User: The target is a carrier domain-containing protein from Candidatus Kaiserbacteria.

Target sequence: MSKNQKHQDVRRWLIEWFGHQVAGGEVEVERHAGDNYFDRGWIDSLSVITLISALEDEFEIHFSNEEFQERSFATIDGLAEIIEKKRKKR

Starting nanobody, numbered sequentially: QVQLVESGGGLVQAGGSLRLSCAASGNIFGLRVWGWYRQTPGSQRELVATIDRDPDIDAGNTNYVDSVKGRFTISGDNAKNTVYLQMSSLKPEDTAVYYCNLIVPLGGLDLEFDYWGQGTQVTVSS

Structure prediction before any mutation:
């Protein structure tokens, strides 16, 4: 319950967040949760800053520089995994 | 919406000292690649000094142009999102507009934010 719930909660949160900004909504977002969301044009560079801030606030985390440089940072599925990993280290 | 604000410029006699500051407003995440540049009328902007500041590591790499080595020191304060340039043994040839630059790489996204201040005048009289 707790591990699957937390990963799903983070991933679901991201799908909802992007779903408000993407034509096609959450269905389109979930279909492409493994894709680079910036390359797909789902958000612009300023919105990336908003996303990072929202994630750090919502999940009470601090991204490291190493995590910003990971290719997985650029996907919803990758972000969810990074955040889940950080929450386990608490 | 990062904005850089330089301060500390002014008029100083040769041999004197000045400390420039550049404070960044707004949210900055990850590595801060700070730079000080200077420019005189009719010339290209010249790199003076750089410092990398990782918020999770207490050390950073510095680099200086040869003409200022041993006289200028760049340093940063992550808590204040601020970079400093301590200038000592100033010479008339150091007279220029000094610009603060901040680069924030987000390599996972192939994205790099590049910010510039409006500049602060340093004038060194003989």

Reply: Every structure and binding outcome here is computed rather than measured.

User: Do G108I and L109H together weaken the interaction?

Reply: Yes, the predicted interaction is much weaker. In the binder's CDR3, Gly108 makes a backbone-to-backbone hydrogen bond with target Phe68, while Leu109 nestles among target Tyr37, Phe38, Val48, Phe73 and Ala74. The variant cannot be placed reliably, and either edit could be responsible.

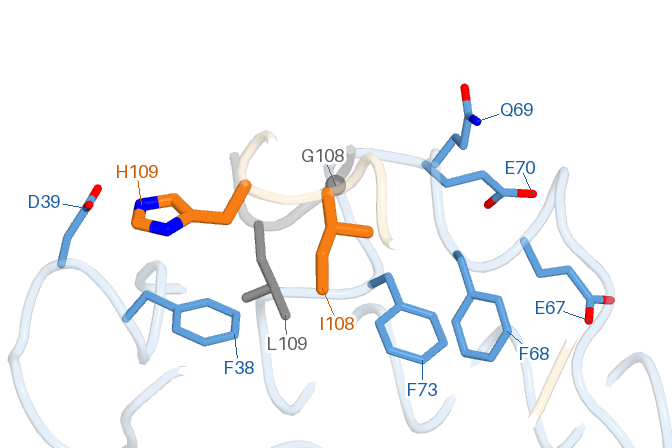
G108I and L109H near target Phe38, Phe68 and Phe73, with old side chains gray, new ones orange and target residues blue. The close-ups each come from a single predicted structure, whose polar contacts are dashed; only those that persist from model to model count as bonds in the text.

User: Claim: the N27P and D56Y variant binds better than the best design so far. Agree or disagree?

Reply: Disagree; it is predicted to be about equal. In CDR1, Pro27 rests against target Ile49, which Asn27 only grazes. In CDR2, Tyr56 leans on target His62, giving up Asp56's hydrogen bonds to His62 and the Asn65 backbone. Gains and losses may cancel, and neither edit is kept.

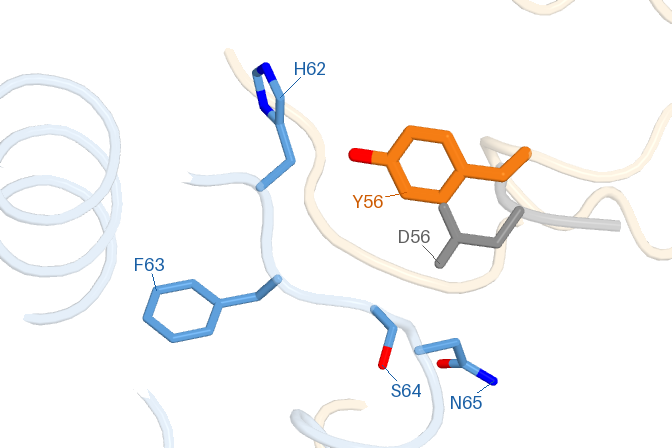
D56Y beside target His62, Ser64 and Asn65.

User: How would D54N change the interaction?

Reply: It likely wouldn't change it, by prediction. Both Asp and Asn at this CDR2 position just brush target Asn65, so the charge seems to matter little. Asp54 stays.

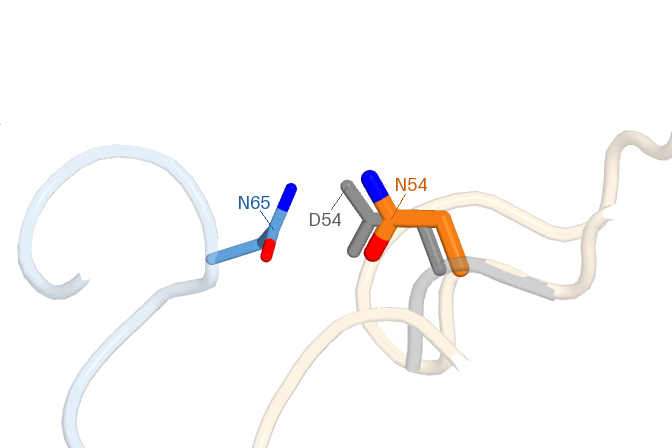
D54N beside target Asn65.

User: If we introduce G108Y, should we expect improvement?

Reply: No, expect a large decline, with no dependable model of the complex. Glycine allows backbone shapes that other residues resist, and the loop may need one to hydrogen-bond with target Phe68.

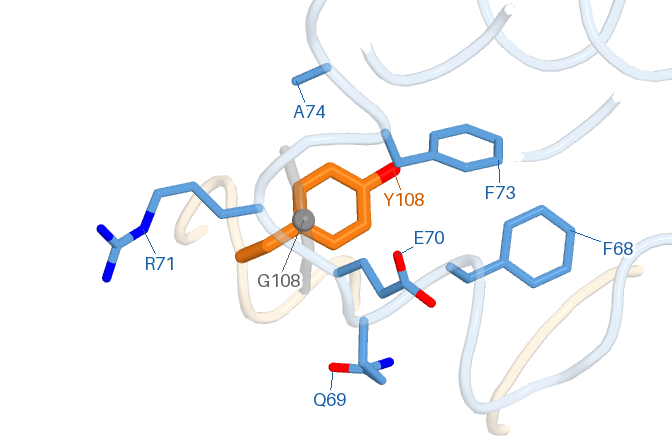
G108Y near target Phe68, Gln69 and Phe73.

User: Give me a call on P105K: keep, cut or indifferent?

Reply: Cut; predicted binding worsens. Pro105 in CDR3 hydrogen-bonds through its backbone to target Gln69, which Lys105 hardly reaches. Proline's rigidity may hold the loop in position. Binder Asp56 also loses its hydrogen bond to target His62.

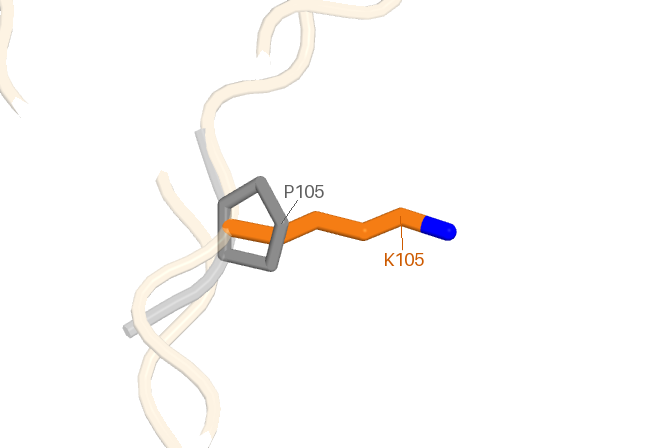
P105K, with no target residue close enough to draw.

User: Does D54A weaken the interaction?

Reply: Yes, it weakens the modelled interaction. Ala54 loses the faint contact with target Asn65, and binder Asp56 loses its bond to target His62. Since Asn is tolerated here, a small polar side chain may help organize CDR2.

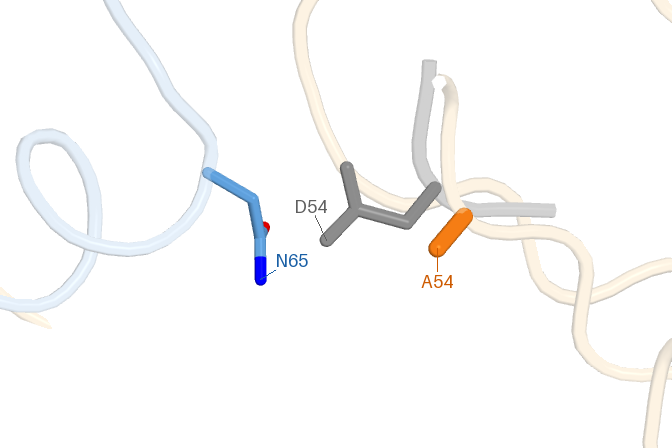
D54A beside target Asn65.

User: Claim: L31Y with G108S makes a better binder. Agree or disagree?

Reply: Disagree; it is predicted to bind far worse, and its placement is uncertain. The edits alter two backbone hydrogen-bonding sites: CDR1's Leu31, paired with target Asn65, and Gly108, paired with target Phe68. Their effects cannot be separated.

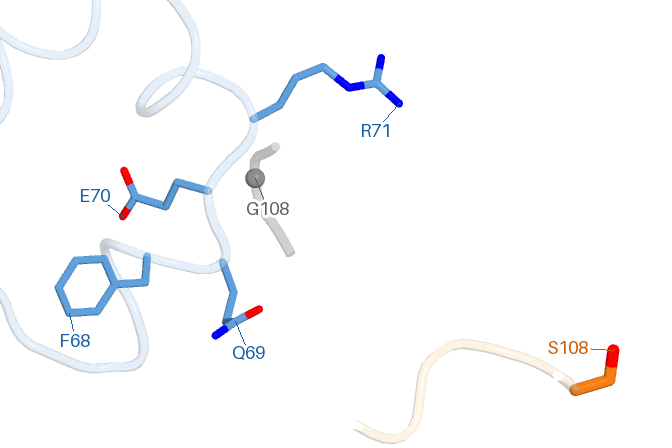
G108S laid onto the earlier design's pose, near target Phe68 and Gln69.

User: How would L109G change the interaction?

Reply: It would greatly weaken it in the predictions, leaving no trustworthy pose. Removing the leucine side chain presumably empties the hydrophobic pocket around target Tyr37, Phe38 and Phe73.

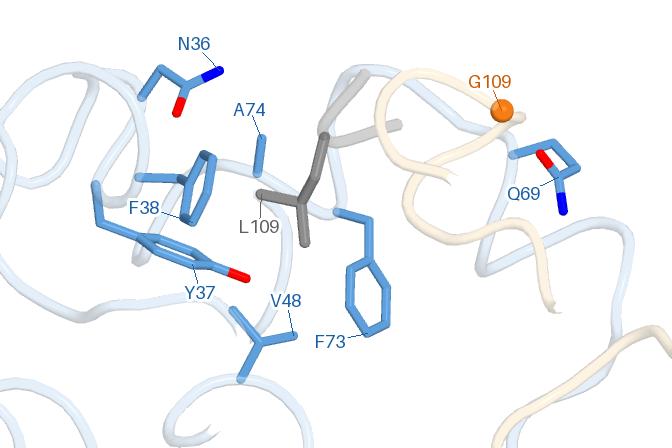
L109G laid onto the earlier design's pose, near target Tyr37, Phe38 and Phe73.

User: Should we expect L31V to improve the binder?

Reply: No, expect a steep decline. Val31 still touches target Asn65 but lacks Leu31's backbone hydrogen bond, and the bond from binder Asp56 to target His62 disappears. Branching close to the backbone may distort CDR1.

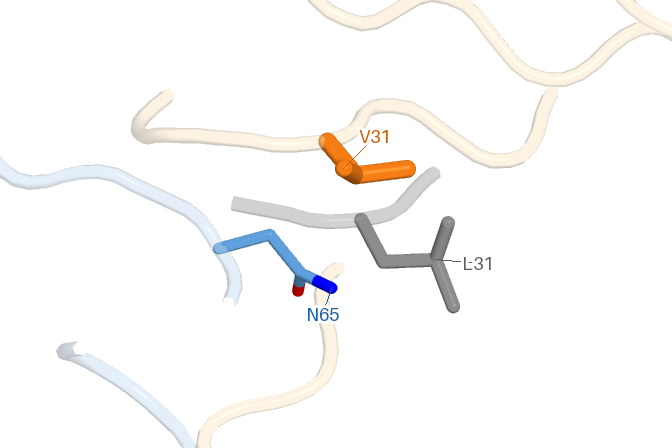
L31V beside target Asn65.

User: Keep, cut or indifferent on F29Y with G108A?

Reply: Cut; predicted binding worsens sharply. In CDR1, Tyr29 retains Phe29's contacts with target Ile49, Ile52, Ser53, Glu56 and Phe68. Ala108 preserves the backbone bond to target Phe68 and adds contact with Phe73. Binder Asp56 loses its bond to target His62, but the contacts don't explain so large a drop.

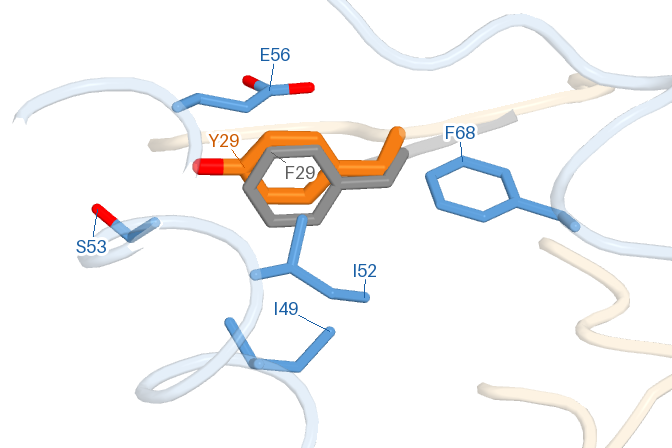
F29Y among target Ile49, Ile52, Glu56 and Phe68.

User: Do D56H and G107A weaken the interaction?

Reply: Yes, the computed interaction weakens. His56 lies against target His62 and bonds to the Phe63 backbone, replacing Asp56's bonds to His62 and Asn65. In CDR3, Ala107 touches target Gln69 without Gly107's backbone hydrogen bond. Either change could account for the decline.

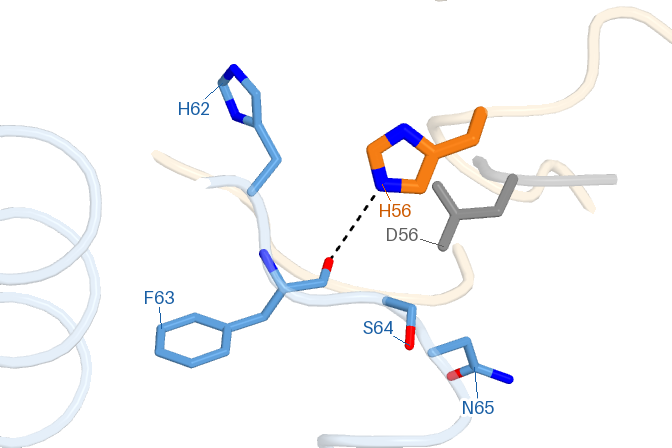
D56H beside target His62, Phe63 and Asn65.

User: Claim: L106I makes a better binder. Agree or disagree?

Reply: Agree, it is predicted to bind better. Leu106 in CDR3 contacts target Phe68, while Ile106 reaches Phe73 too, suggesting a closer fit to this aromatic surface. This becomes the best design so far.

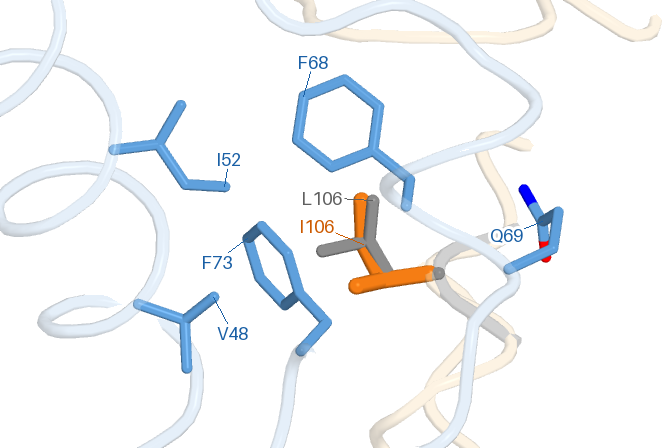
L106I near target Phe68 and Phe73.

User: How would adding D56L and L109F change the interaction?

Reply: The prediction is a major weakening, with no reliable docked structure. Leu56 cannot make Asp56's side-chain hydrogen bond to target His62, and Phe109 may be too bulky for leucine's pocket. Neither effect is isolated.

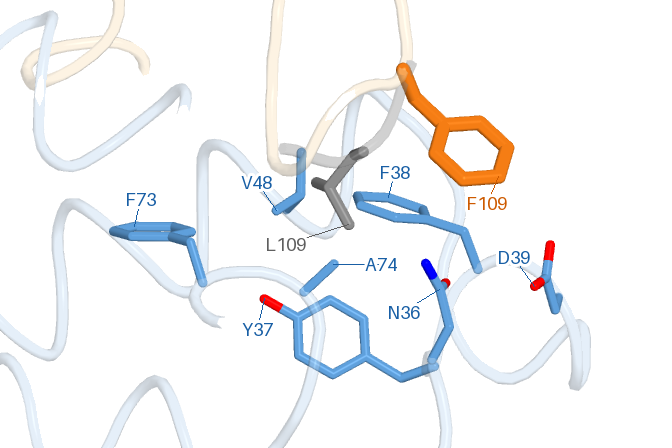
L109F near target Tyr37, Phe38 and Phe73.

User: If we introduce N27T and I106M, should we expect improvement?

Reply: Yes, improvement is expected. Thr27, like Asn27, only skims target Ile49 and Ser53. Met106 keeps target Phe68 and trades Phe73 for Ile52, perhaps because its flexible chain settles differently. Binder Asp56 gains packing against target His62, while binder Leu111 loses contact with target Val48. The credit cannot be divided, and both edits enter the best design so far.

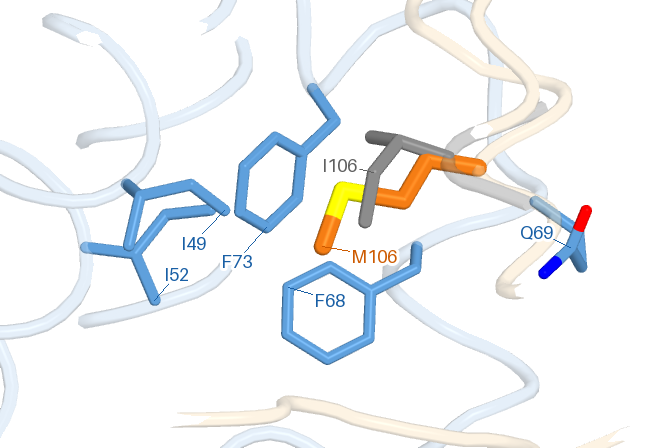
I106M near target Ile52, Phe68 and Phe73.

User: What is your call on F29R?

Reply: Cut; predicted binding falls steeply. Arg29 gains a hydrogen bond to target Ser53 and a salt bridge with Glu56, but loses Ile49. Binder Asp56 also packs less against target His62. The new polar contacts apparently cannot replace a ring covering this largely hydrophobic patch.

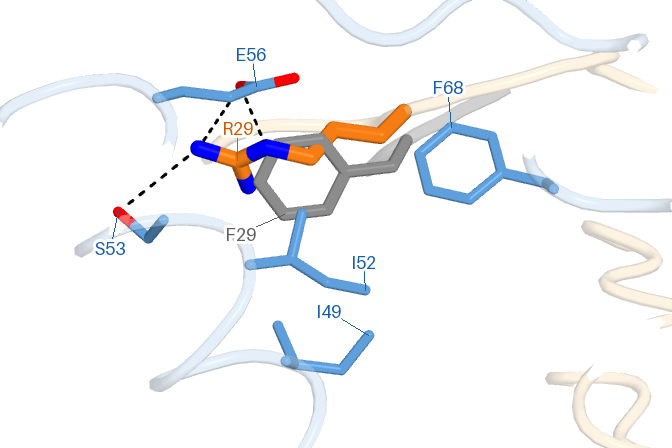
F29R among target Ile49, Ser53, Glu56 and Phe68.

User: Does M106N weaken the interaction?

Reply: Yes, the predicted interaction is far weaker, and the binder has no convincing placement. A short, polar amide is probably a poor partner for target Ile52 and Phe68, where methionine sits.

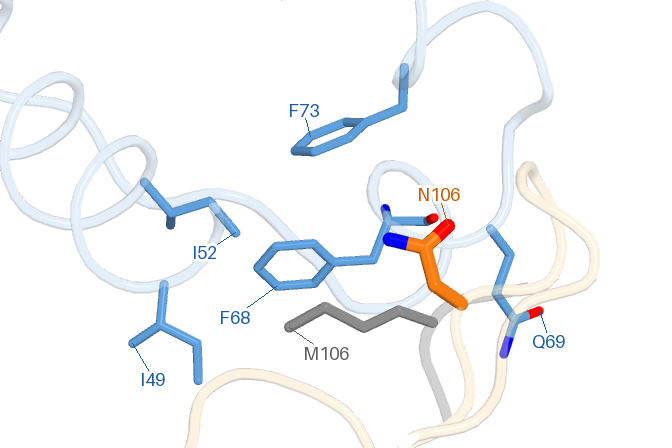
M106N near target Ile52 and Phe68.

User: Claim: F29Q makes a better binder. Agree or disagree?

Reply: Disagree; modelled binding is much worse. Gln29 keeps target Ile52 and Phe68 and hydrogen-bonds to Glu56, but loses Ile49 and Ser53. Binder Asp56 again loses packing against target His62. As with arginine, polar bonding seems a poor trade for hydrophobic coverage.

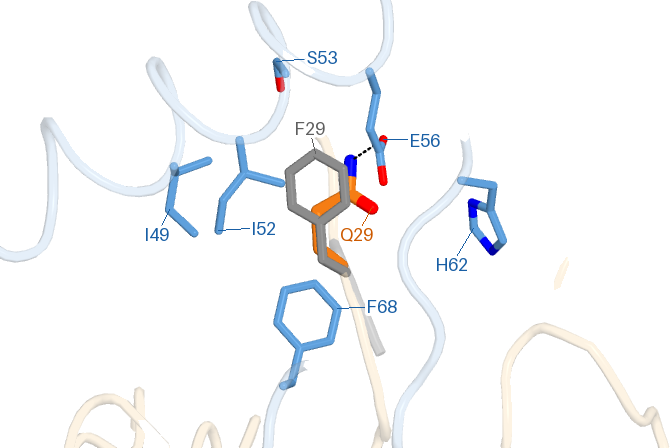
F29Q among target Ile49, Ile52, Glu56 and Phe68.

User: How would L109R change the interaction?

Reply: It would severely weaken predicted binding, and no credible pose emerges. Burying a long, charged side chain in leucine's place among target Phe38, Val48 and Phe73 is likely costly.

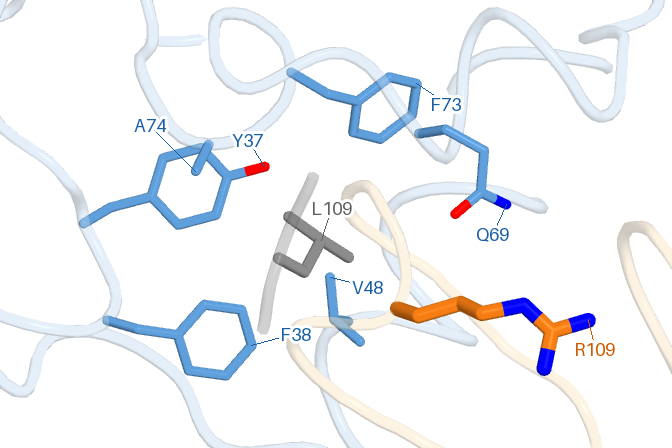
L109R laid onto the earlier design's pose, near target Phe38, Val48 and Phe73.

User: Should we expect improvement from M106L with L111A?

Reply: No, expect a large decline, with the binding position unresolved. Met106 contacts target Ile52 and Phe68, and Leu111 in CDR3 covers target Phe38 and Ser45. Because the starting design accommodates Leu106, shortening Leu111 is the likelier cause, though it is not tested alone.

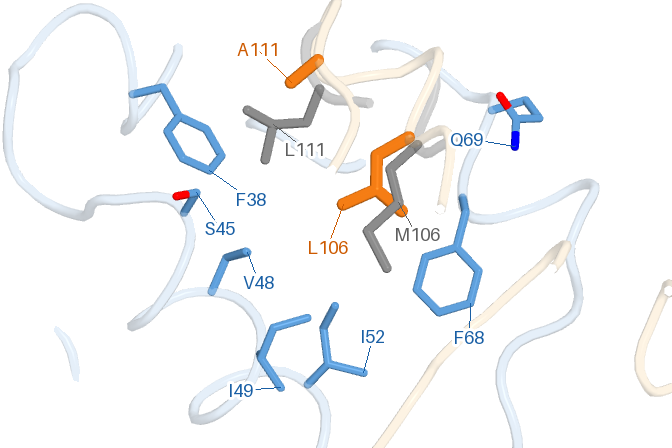
M106L and L111A near target Phe38, Ser45, Ile52 and Phe68.

User: Which design is best overall?

Reply: The one carrying N27T and L106M relative to the start. It is predicted to bind better than the starting design, with a confidently modelled interface.

Final sequence: QVQLVESGGGLVQAGGSLRLSCAASGTIFGLRVWGWYRQTPGSQRELVATIDRDPDIDAGNTNYVDSVKGRFTISGDNAKNTVYLQMSSLKPEDTAVYYCNLIVPMGGLDLEFDYWGQGTQVTVSS

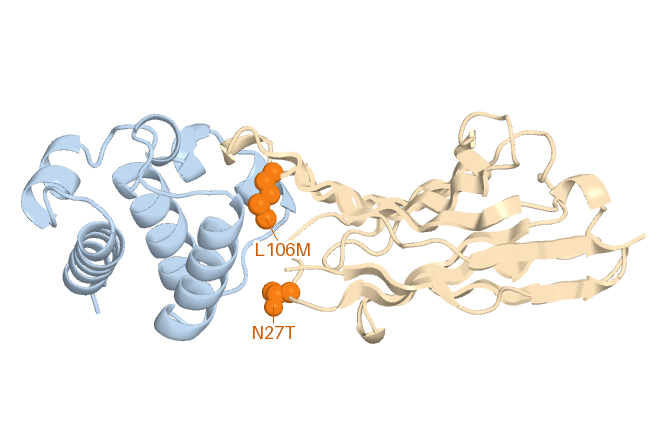
The final complex, with the target pale blue, the binder pale orange and side chains that differ from the start as orange spheres.

User: What does this target want from a binder?

Reply: The predictions favor well-fitted hydrophobic side chains against its helices. Binder Leu109 fills the pocket of target Tyr37, Phe38, Val48, Phe73 and Ala74, and binder Phe29 covers target Ile49, Ile52 and Phe68. Binder position 106 suits Ile or, alongside Thr27, Met. Binder Leu111 and Phe113 extend the contact over target Phe38, Ser45 and Ile49.

They also favor preserving the backbone hydrogen bonds from binder Leu31 to target Asn65, Pro105 and Gly107 to target Gln69, and Gly108 to target Phe68. Binder positions 27 and 56 appear more forgiving, and position 54 accepts Asp or Asn better than Ala.

The changes they disfavor are replacing binder Gly108, Pro105 or Leu31, removing the side chain at 109, and putting polar or charged residues at 29, 106 or 109, even when a new hydrogen bond or salt bridge forms.